A small helical protein whose surface mixes greasy side chains with long charged and polar ones poses an awkward problem: a binder has to cover the former without burying the latter unpaired. Here the target was a helix-turn-helix transcriptional regulator from the Terrabacteria group, and the binder was a nanobody. Nothing was tested at the bench, so all structures and binding effects are model predictions.

Target: MTNSKQINIYNVIGKNIKKYRKEKGFTQRKLAETLLLSESFIAKLESDTYQTISIDTLEQIAIFLNVDITNFFDKSIVEEKKELVMS

Starting nanobody, numbered sequentially along the chain: QVQLVESGGGLVQAGGSLRLSCAASGSDLIIQTMGWYRQAPGKERELVAAITLLGTIKYADSVKGRFTISRDNAKNTVYLQMNSLKPEDTAVYYCNFIVVSEGGTGLITLDYWGKGTPVTVSS

Folding the sequences together gives this model.
Amino acid sequence: MTNSKQINIYNVIGKNIKKYRKEKGFTQRKLAETLLLSESFIAKLESDTYQTISIDTLEQIAIFLNVDITNFFDKSIVEEKKELVMS
Amino acid sequence: QVQLVESGGGLVQAGGSLRLSCAASGSDLIIQTMGWYRQAPGKERELVAAITLLGTIKYADSVKGRFTISRDNAKNTVYLQMNSLKPEDTAVYYCNFIVVSEGGTGLITLDYWGKGTPVTVSS
């Protein structure tokens, strides 16, 4: 029996992008403008809404932020809530 | 110090073509995004075209299908091929490079602008 919510990989990606973007000191606007993306797209991507992203775009973000692309798939960004609920 | 030098502007009749180029002086630059902007007298500067390091391209609606942007990373140079020119394309054209660098404890971006190259399209 599975009562847990299905993890949306795009929300995992978006939350990790937000983490590293803030860590490097960039606003959503600066990230979007530099990579020729819309600020609205970045905002939706980092939010809880459903927003897809191509691998090519993800690679551009990874290179710009100087972060390994695999870090954007780190599911621990969402597991903190599950661990807190279980303890 | 990074300096940008535009070339290729001038006077052309409507329907004609021009090719702009812009090269950065210096070595060891990581140029994330190269672009062309233009400003006509009495108007605000507007984006014409831009291209990222990995090849993503954006055009202003007014030039799509007529202008083509490209970059040569080995020469730190951006090009703008302008075809089917119209009098409303008359403006000073500026190149812009967004360079990514490490500063202090993180990443920074540095914006460089050329001096501008005038383009006049006569009817």
């Amino acid at each position: 029996m599975t009562n847990s919510k299905q993890i949306n990989i795009y929300n995992v990606i978006g939350k990790n992008i937000k983490k590293y973007r803030k860590e490097k000191g960039f606003t959503q606007r600066k990230l979007a403008e530099t990579l020729l993306l819309s600020e609205s797209f970045i905002a939706k991507l980092e939010s809880d809404t459903y927003q897809t992203i191509s691998i090519d775009t993800l690679e551009q973000i990874a290179i710009f932020l100087n972060v390994d692309i695999t870090n954007f798939f780190d599911k621990s960004i969402v597991e903190e809530k599950k661990e807190l609920v279980m303890s | 110090q990074v300096q940008l030098v535009e070339s290729g502007g001038g006077l052309v009749q409507a329907g004609g073509s021009l090719r702009l180029s812009c090269a950065a002086s210096g070595s060891d630059l990581i140029i994330q995004t190269m672009g062309w902007y233009r400003q006509a007298p009495g108007k605000e500067r507007e984006l014409v075209a831009a291209i990222t390091l990995l090849g993503t391209i954006k055009y202003a609606d007014s030039v799509k299908g007529r202008f083509t942007i490209s970059r040569d990373n080995a020469k730190n140079t951006v090009y703008l091929q302008m075809n089917s020119l119209k009098p409303e394309d008359t403006a000073v054209y500026y190149c812009n490079f967004i360079v990514v660098s490490e500063g202090g404890t993180g990443l920074i971006t540095l914006d460089y602008w050329g001096k501008g190259t005038p383009v006049t399209v006569s009817s």

Initially, CDR1 and CDR2 lay against the target's Thr34 to Leu36 and Glu59 to Phe64, while CDR3 reached its Lys24, Phe26 and Lys30. Each candidate was built on and compared with the best design so far, called the template. Replacements were always in the binder, and the residues they touched belong to the target.

## Candidate 1

In p.Leu54Phe/p.Ile98Thr/p.Val99Ala, the original Leu54 lay against the target's Glu59, Gln60 and Ile63, Ile98 touched Thr34, and Val99 had no steady partner. Predicted affinity fell sharply, and no reliable complex emerged. A rigid ring may have fitted the helix less well than leucine, though it was not tested alone.

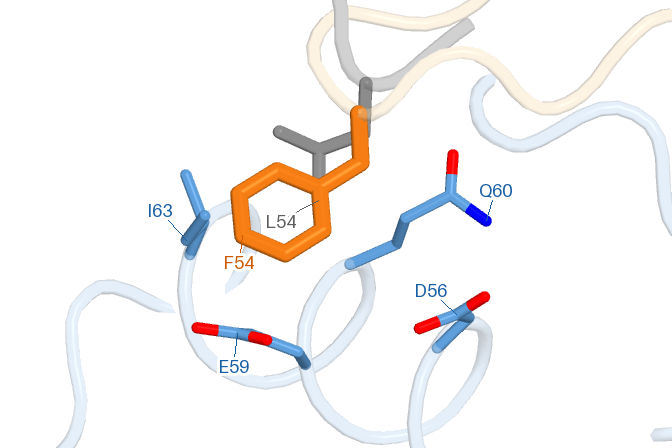
The site of p.Leu54Phe beside target Asp56, Glu59, Gln60 and Ile63, with the old side chain gray, the new one orange and target residues blue. Here and below, any dashes link polar atoms that lie close in one sampled model; only those that persist from model to model count as bonds in the text.

## Candidate 2

The pair p.Thr56Asn/p.Thr109Glu changed two hydrogen-bonding threonines: Thr56 bonded to the target's Gln60, while Thr109 bonded to Lys30 and nestled against it, Phe26 and Phe64. This candidate was far inferior by the score, with no dependable pose. Glutamate could in principle pair with Lys30, but a charge beside the phenylalanines may have been too costly to desolvate.

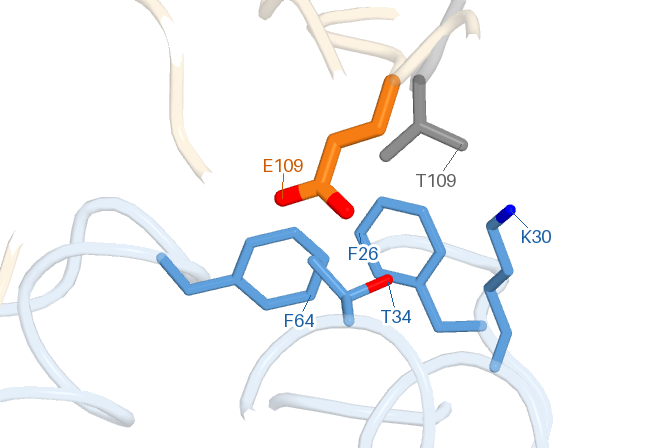
Target Phe26, Lys30, Thr34 and Phe64 around p.Thr109Glu, overlaid on the template's pose.

## Candidate 3

Next came p.Ala50Gly/p.Lys58Leu/p.Ile98Ser/p.Leu107Tyr. Ala50 had touched the target's Leu36, which Lys58 only grazed; Ile98 met Thr34, and Leu107 rested on Lys24, Phe26 and Leu65. The calculation strongly disfavored the set and could not place it with confidence. Lost nonpolar surface or crowding by tyrosine could each have contributed.

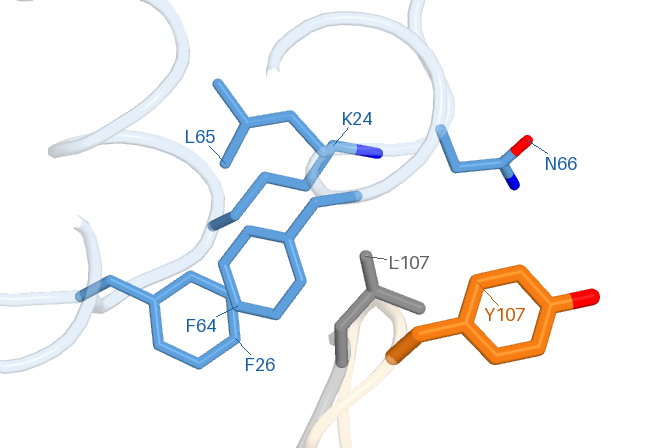
An overlay of p.Leu107Tyr on the template's pose, near target Lys24, Phe26 and Leu65.

## Candidate 4

With p.Ala50Tyr/p.Thr109Ser, the changes fell on the methyl group against target Leu36 and the threonine among Phe26, Lys30 and Phe64. Computed binding went down steeply, and the pose became uncertain. Tyrosine may have been too large for alanine's space, while serine lacked threonine's methyl for packing.

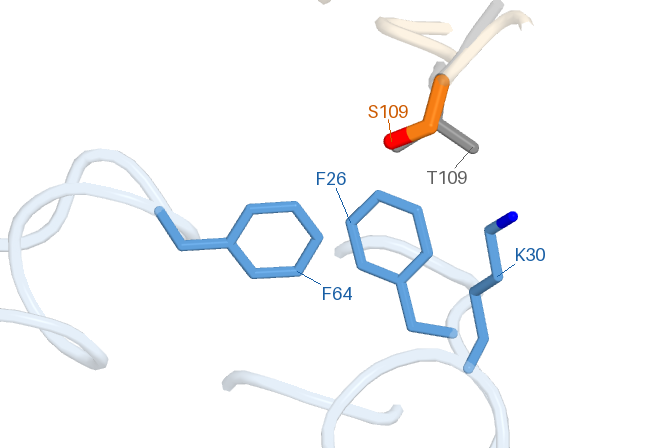
Target Phe26, Lys30 and Phe64 around p.Thr109Ser, overlaid on the template's pose.

## Candidate 5

The single replacement p.Gly106Leu altered a CDR3 glycine with no steady target contact. Predicted affinity rose, and this became the template. Leu106 lay against the target's Lys24, and binder Glu102 gained a hydrogen bond to Asn66. Lysine's stem is hydrocarbon, so leucine probably found useful nonpolar surface there.

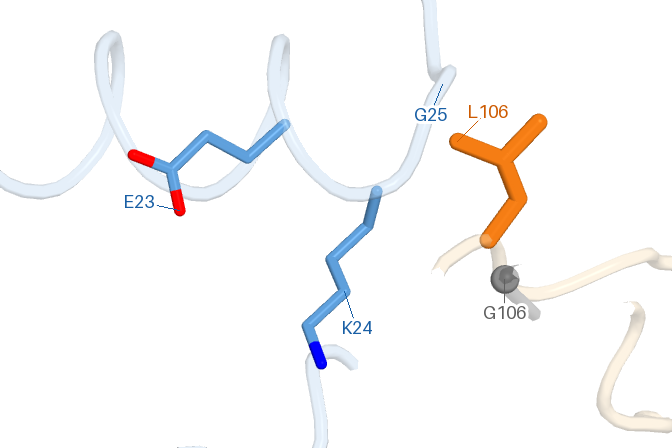
The site of p.Gly106Leu beside target Glu23, Lys24 and Gly25.

## Candidate 6

Before p.Ala50Gly/p.Lys58Asp/p.Leu107Gly/p.Asp111Glu, Ala50 and, marginally, Lys58 met target Leu36, and Asp111 formed a salt bridge with Lys30. Leu107 touched Lys24, Phe26 and Leu65, and its backbone hydrogen-bonded to that of Lys24. The combination was predicted to impair binding severely. Without a credible pose, the effects of the glycines and acids could not be separated.

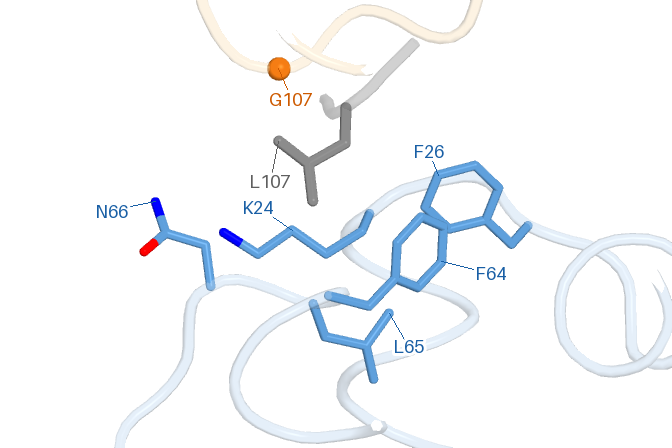
An overlay of p.Leu107Gly on the template's pose, near target Lys24, Phe26 and Leu65.

## Candidate 7

In p.Gln32Met/p.Leu53Ile/p.Thr56Ile, Gln32 had lain on the target's Thr34, Leu35 and Phe64, Leu53 had no steady partner, and Thr56 hydrogen-bonded to Gln60. The calculation favored the trio, which was carried forward. Met32 covered Thr34, Ile63 and Phe64, Ile53 reached Ile63, and Ile56 leaned on Gln60. Better nonpolar coverage plausibly outweighed the lost polar links, which also included Glu102 to target Asn66 and Asp111 to target Lys30.

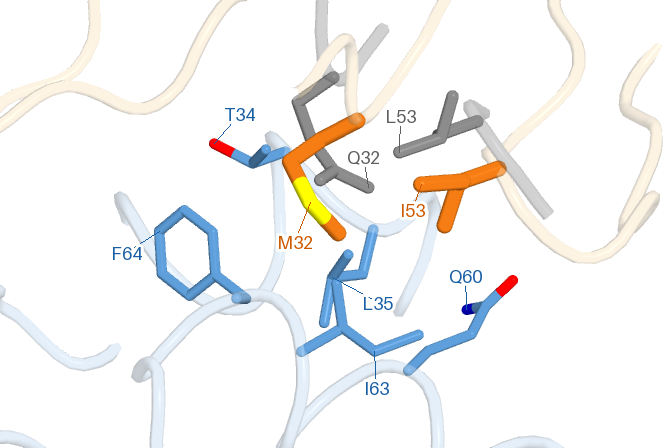
The sites of p.Gln32Met/p.Leu53Ile with target Thr34, Leu35, Gln60, Ile63 and Phe64.

## Candidate 8

The isomer swap p.Leu107Ile changed the residue that rested on target Lys24, Phe26 and Leu65 and made the backbone bond to Lys24. Computed binding went down by a wide margin. Isoleucine kept those neighbors and added Asn66, but the backbone hydrogen bond was gone. Branching at the beta carbon restricts main-chain geometry, which may have pulled the loop out of alignment.

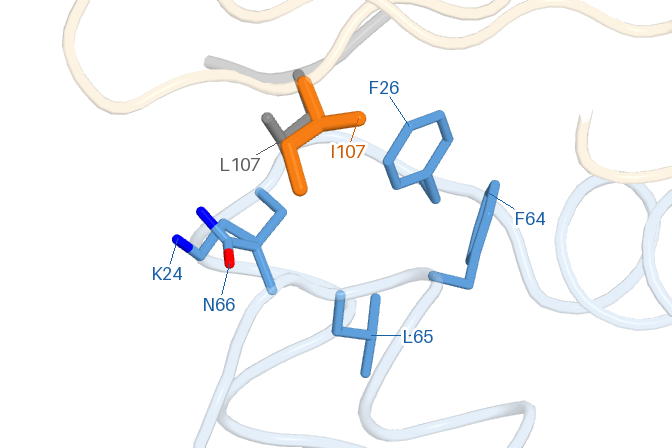
The site of p.Leu107Ile among target Lys24, Phe26, Phe64, Leu65 and Asn66.

## Candidate 9

Neither position in p.Leu29Gly/p.Ile57Thr had a steady target contact. The pair was superior by the score and became the template. The new residues had no steady partners either, so the contacts did not explain the gain.

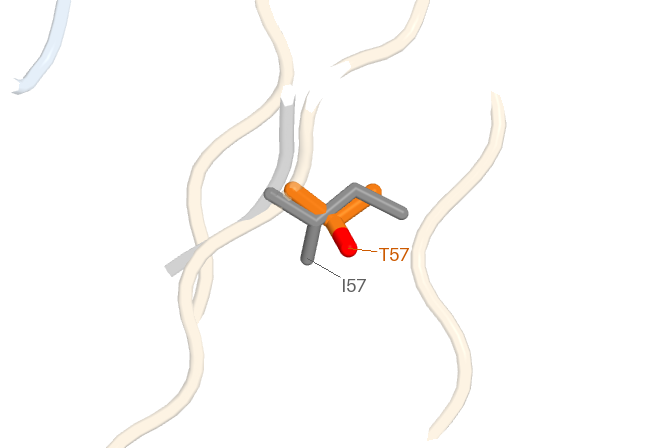
The site of p.Ile57Thr, with no target residue close enough to draw.

## Candidate 10

For p.Thr33Val/p.Leu54Ile/p.Lys58Arg/p.Ile108Asn, Thr33 had bonded to the backbone of target Thr34 and touched Leu36, while Leu54 covered Glu59, Gln60 and Ile63. Lys58 and Ile108 only brushed Leu36 and Phe26, respectively. Predicted affinity fell a long way.

Val33, lacking a hydroxyl, only grazed Thr34, and Ile54 shifted to Asp56 and Gln60. Arg58 settled on Leu36 and Asn108 stayed marginal. Binder Met32 and Ile98 also let go of Thr34, and Ile56 of Gln60, suggesting that the interface had loosened broadly.

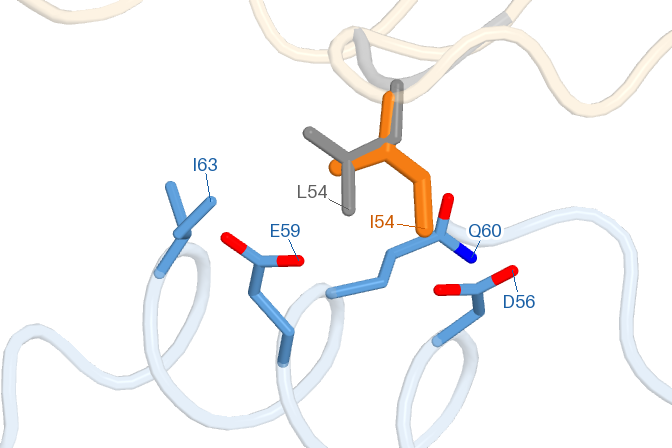
The site of p.Leu54Ile beside target Asp56, Glu59, Gln60 and Ile63.

## Candidate 11

The set p.Thr52Leu/p.Leu54Tyr/p.Leu107Glu/p.Thr109Glu included Thr52, which touched target Leu35, Leu36 and Gln60 and hydrogen-bonded to the last. Leu54 lay on the Gln60 helix, and Leu107 and Thr109 both met Phe26. The calculation heavily disfavored it and found no trustworthy pose. Removing a hydroxyl, adding a ring and placing acids by Phe26 were all plausible causes.

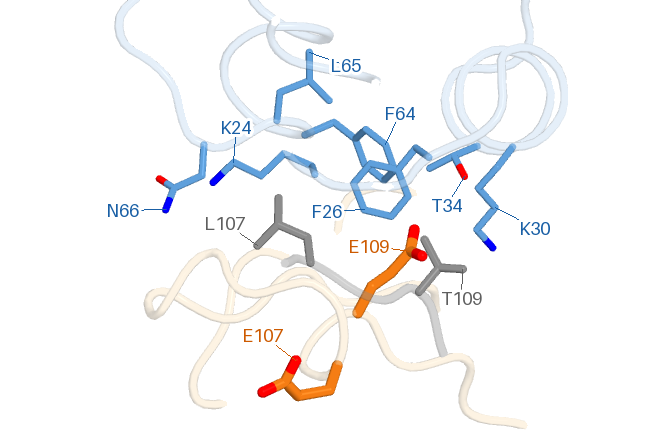
The sites of p.Leu107Glu/p.Thr109Glu near target Lys24, Phe26, Lys30 and Phe64.

## Candidate 12

In p.Ile30Gln/p.Ile56Ser/p.Leu107Val, Ile30 had skimmed target Ile63, Ile56 leaned on Gln60, and Leu107 held its place at Lys24, Phe26 and Leu65. This candidate was inferior by the score. Gln30 and Ser56 made only glancing contacts, and binder Thr52 stopped packing against Gln60, although Leu54 gained a backbone bond to it. Val107 lost Leu65 and the backbone bond to Lys24, consistent with beta branching being unwelcome there.

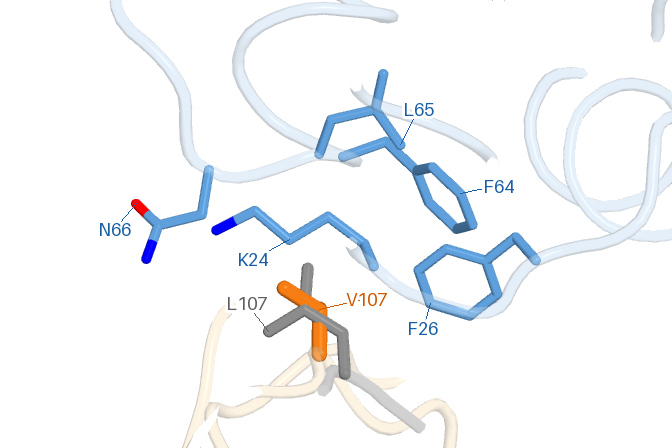
The site of p.Leu107Val near target Lys24, Phe26 and Leu65.

## Candidate 13

With p.Thr33Asp/p.Ile98Leu/p.Leu107Asp, the changes reached Thr33 and Ile98, both at target Thr34, and Leu107 at Lys24, Phe26 and Leu65. Computed binding went down drastically, leaving no convincing complex. Aspartate could not normally donate Thr33's hydrogen bond to the target backbone, and both new charges would have faced nonpolar surface, so either may have hurt.

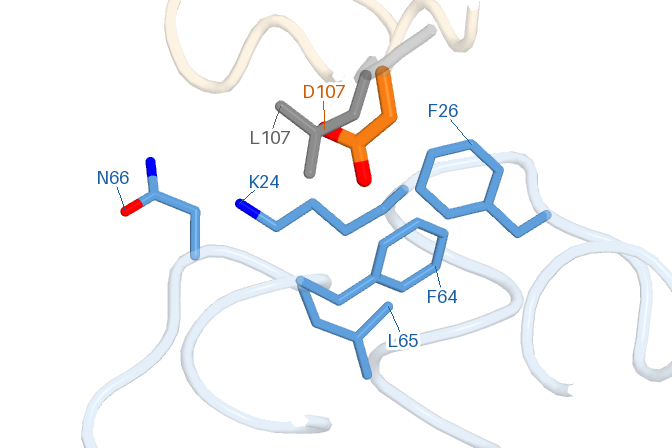
An overlay of p.Leu107Asp on the template's pose, near target Lys24, Phe26 and Leu65.

## Candidate 14

Of the CDR3 residues in p.Ile98Thr/p.Val99Ala/p.Gly103Ala/p.Thr105Pro, only Ile98 had a steady partner, target Thr34. The set was predicted to improve binding and became the template. Thr98 just brushed Thr34, Pro105 grazed Glu23 and Lys24, and the alanines made no steady contact, but binder Val100 gained Phe26. Alanine and proline may have stiffened the loop helpfully. The tolerance of Thr98 and Ala99 also cast suspicion on Phe54 in candidate 1, although the background differed.

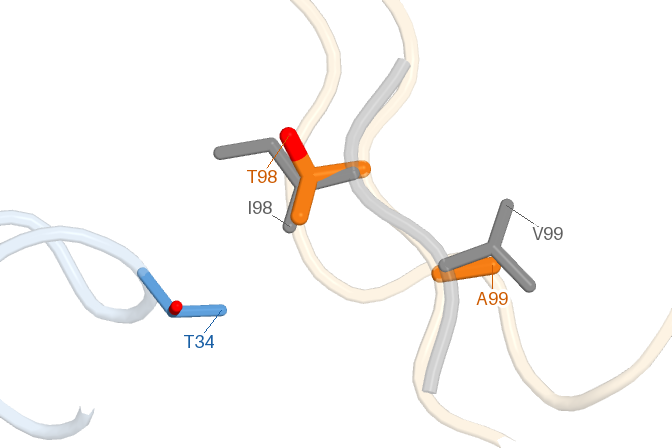
The sites of p.Ile98Thr/p.Val99Ala with target Thr34.

## Candidate 15

The replacements p.Ile56Thr/p.Leu106Gly/p.Leu107Gly removed side chains resting on target Gln60, on Lys24, and on Lys24, Phe26 and Leu65, respectively. Predicted affinity was essentially unchanged, and the template stayed. Thr56 and Gly106 made only faint contacts, and binder Thr52 lost its packing on Gln60, yet Gly107 kept the backbone bond to Lys24. In this background, that bond apparently mattered more than leucine's bulk.

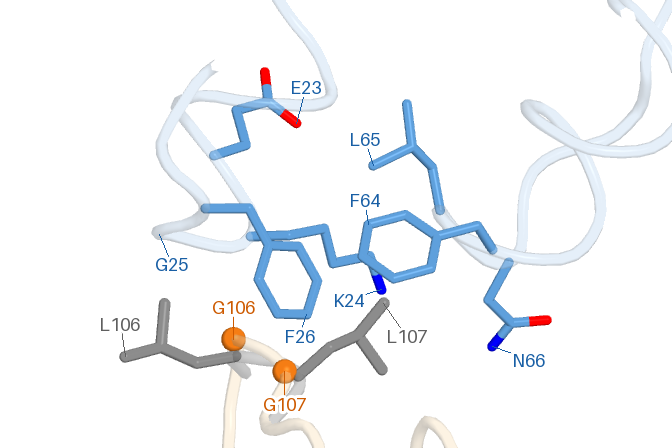
The sites of p.Leu106Gly/p.Leu107Gly near target Glu23, Lys24, Phe26 and Leu65.

## Candidate 16

Before p.Leu54Ile/p.Thr109Asn, Leu54 touched target Glu59 and Gln60, bonding to the latter through its backbone, and Thr109 sat against Phe26, Lys30 and Phe64. The pair was far inferior by the score. Ile54 again moved toward Asp56 and lacked the backbone bond. Asn109 kept Lys30 and bonded to Thr34 but left both phenylalanines, while binder Ile30 and Ile56 lost Ile63 and Gln60. The new hydrogen bond probably could not repay the lost packing.

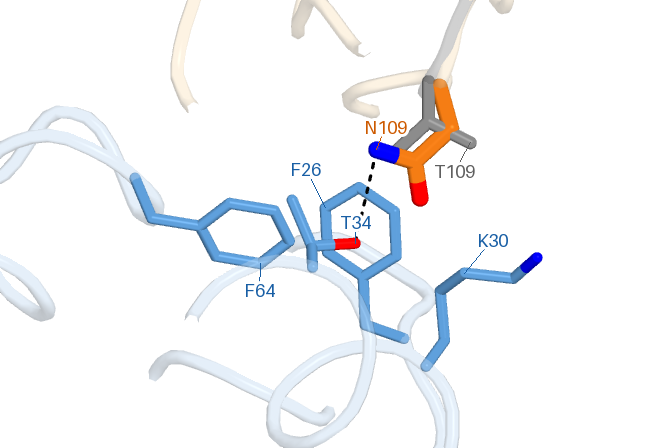
The site of p.Thr109Asn among target Phe26, Lys30, Thr34 and Phe64.

## The resulting design

Candidate 14 was the best overall, far superior to the start by the score and with a confidently modelled interface. It combined the replacements of candidates 5, 7, 9 and 14, and again showed binder Glu102 bonding to target Asn66.

Final nanobody: QVQLVESGGGLVQAGGSLRLSCAASGSDGIIMTMGWYRQAPGKERELVAAITILGITKYADSVKGRFTISRDNAKNTVYLQMNSLKPEDTAVYYCNFTAVSEAGPLLITLDYWGKGTPVTVSS

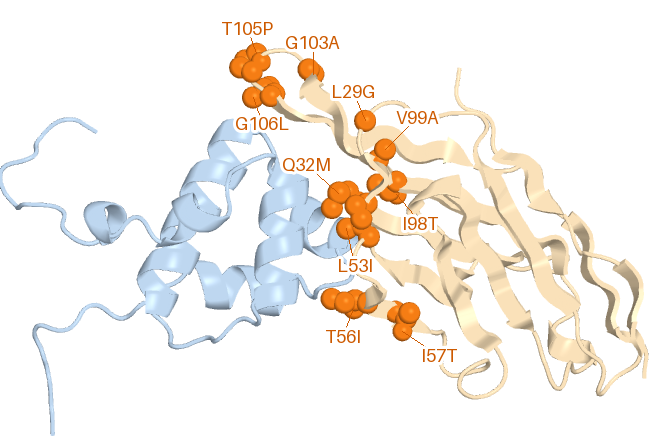
The final complex, with the target pale blue, the binder pale orange and side chains differing from the start as orange spheres.

The predictions favored nonpolar coverage of the target's Phe26, Ile63 and Phe64, supplied by binder Ile30, Met32 and Val100, with a small Ala50 against Leu36. They favored keeping threonine at binder positions 33 and 52, for hydrogen bonds to the Thr34 backbone and Gln60, along with Leu54 on the Gln60 helix and Thr109 against the phenylalanines, though none of these was varied alone. Leu106 helped when introduced beside target Lys24 but later seemed dispensable, and position 107 appeared chiefly to need a residue that preserved the backbone bond to Lys24.

The changes to avoid, by the same predictions, were beta branching at 107 and, less certainly because they came in groups, isoleucine at 54, aromatic rings at 50, 54 or 107, and acids at 33, 107 or 109.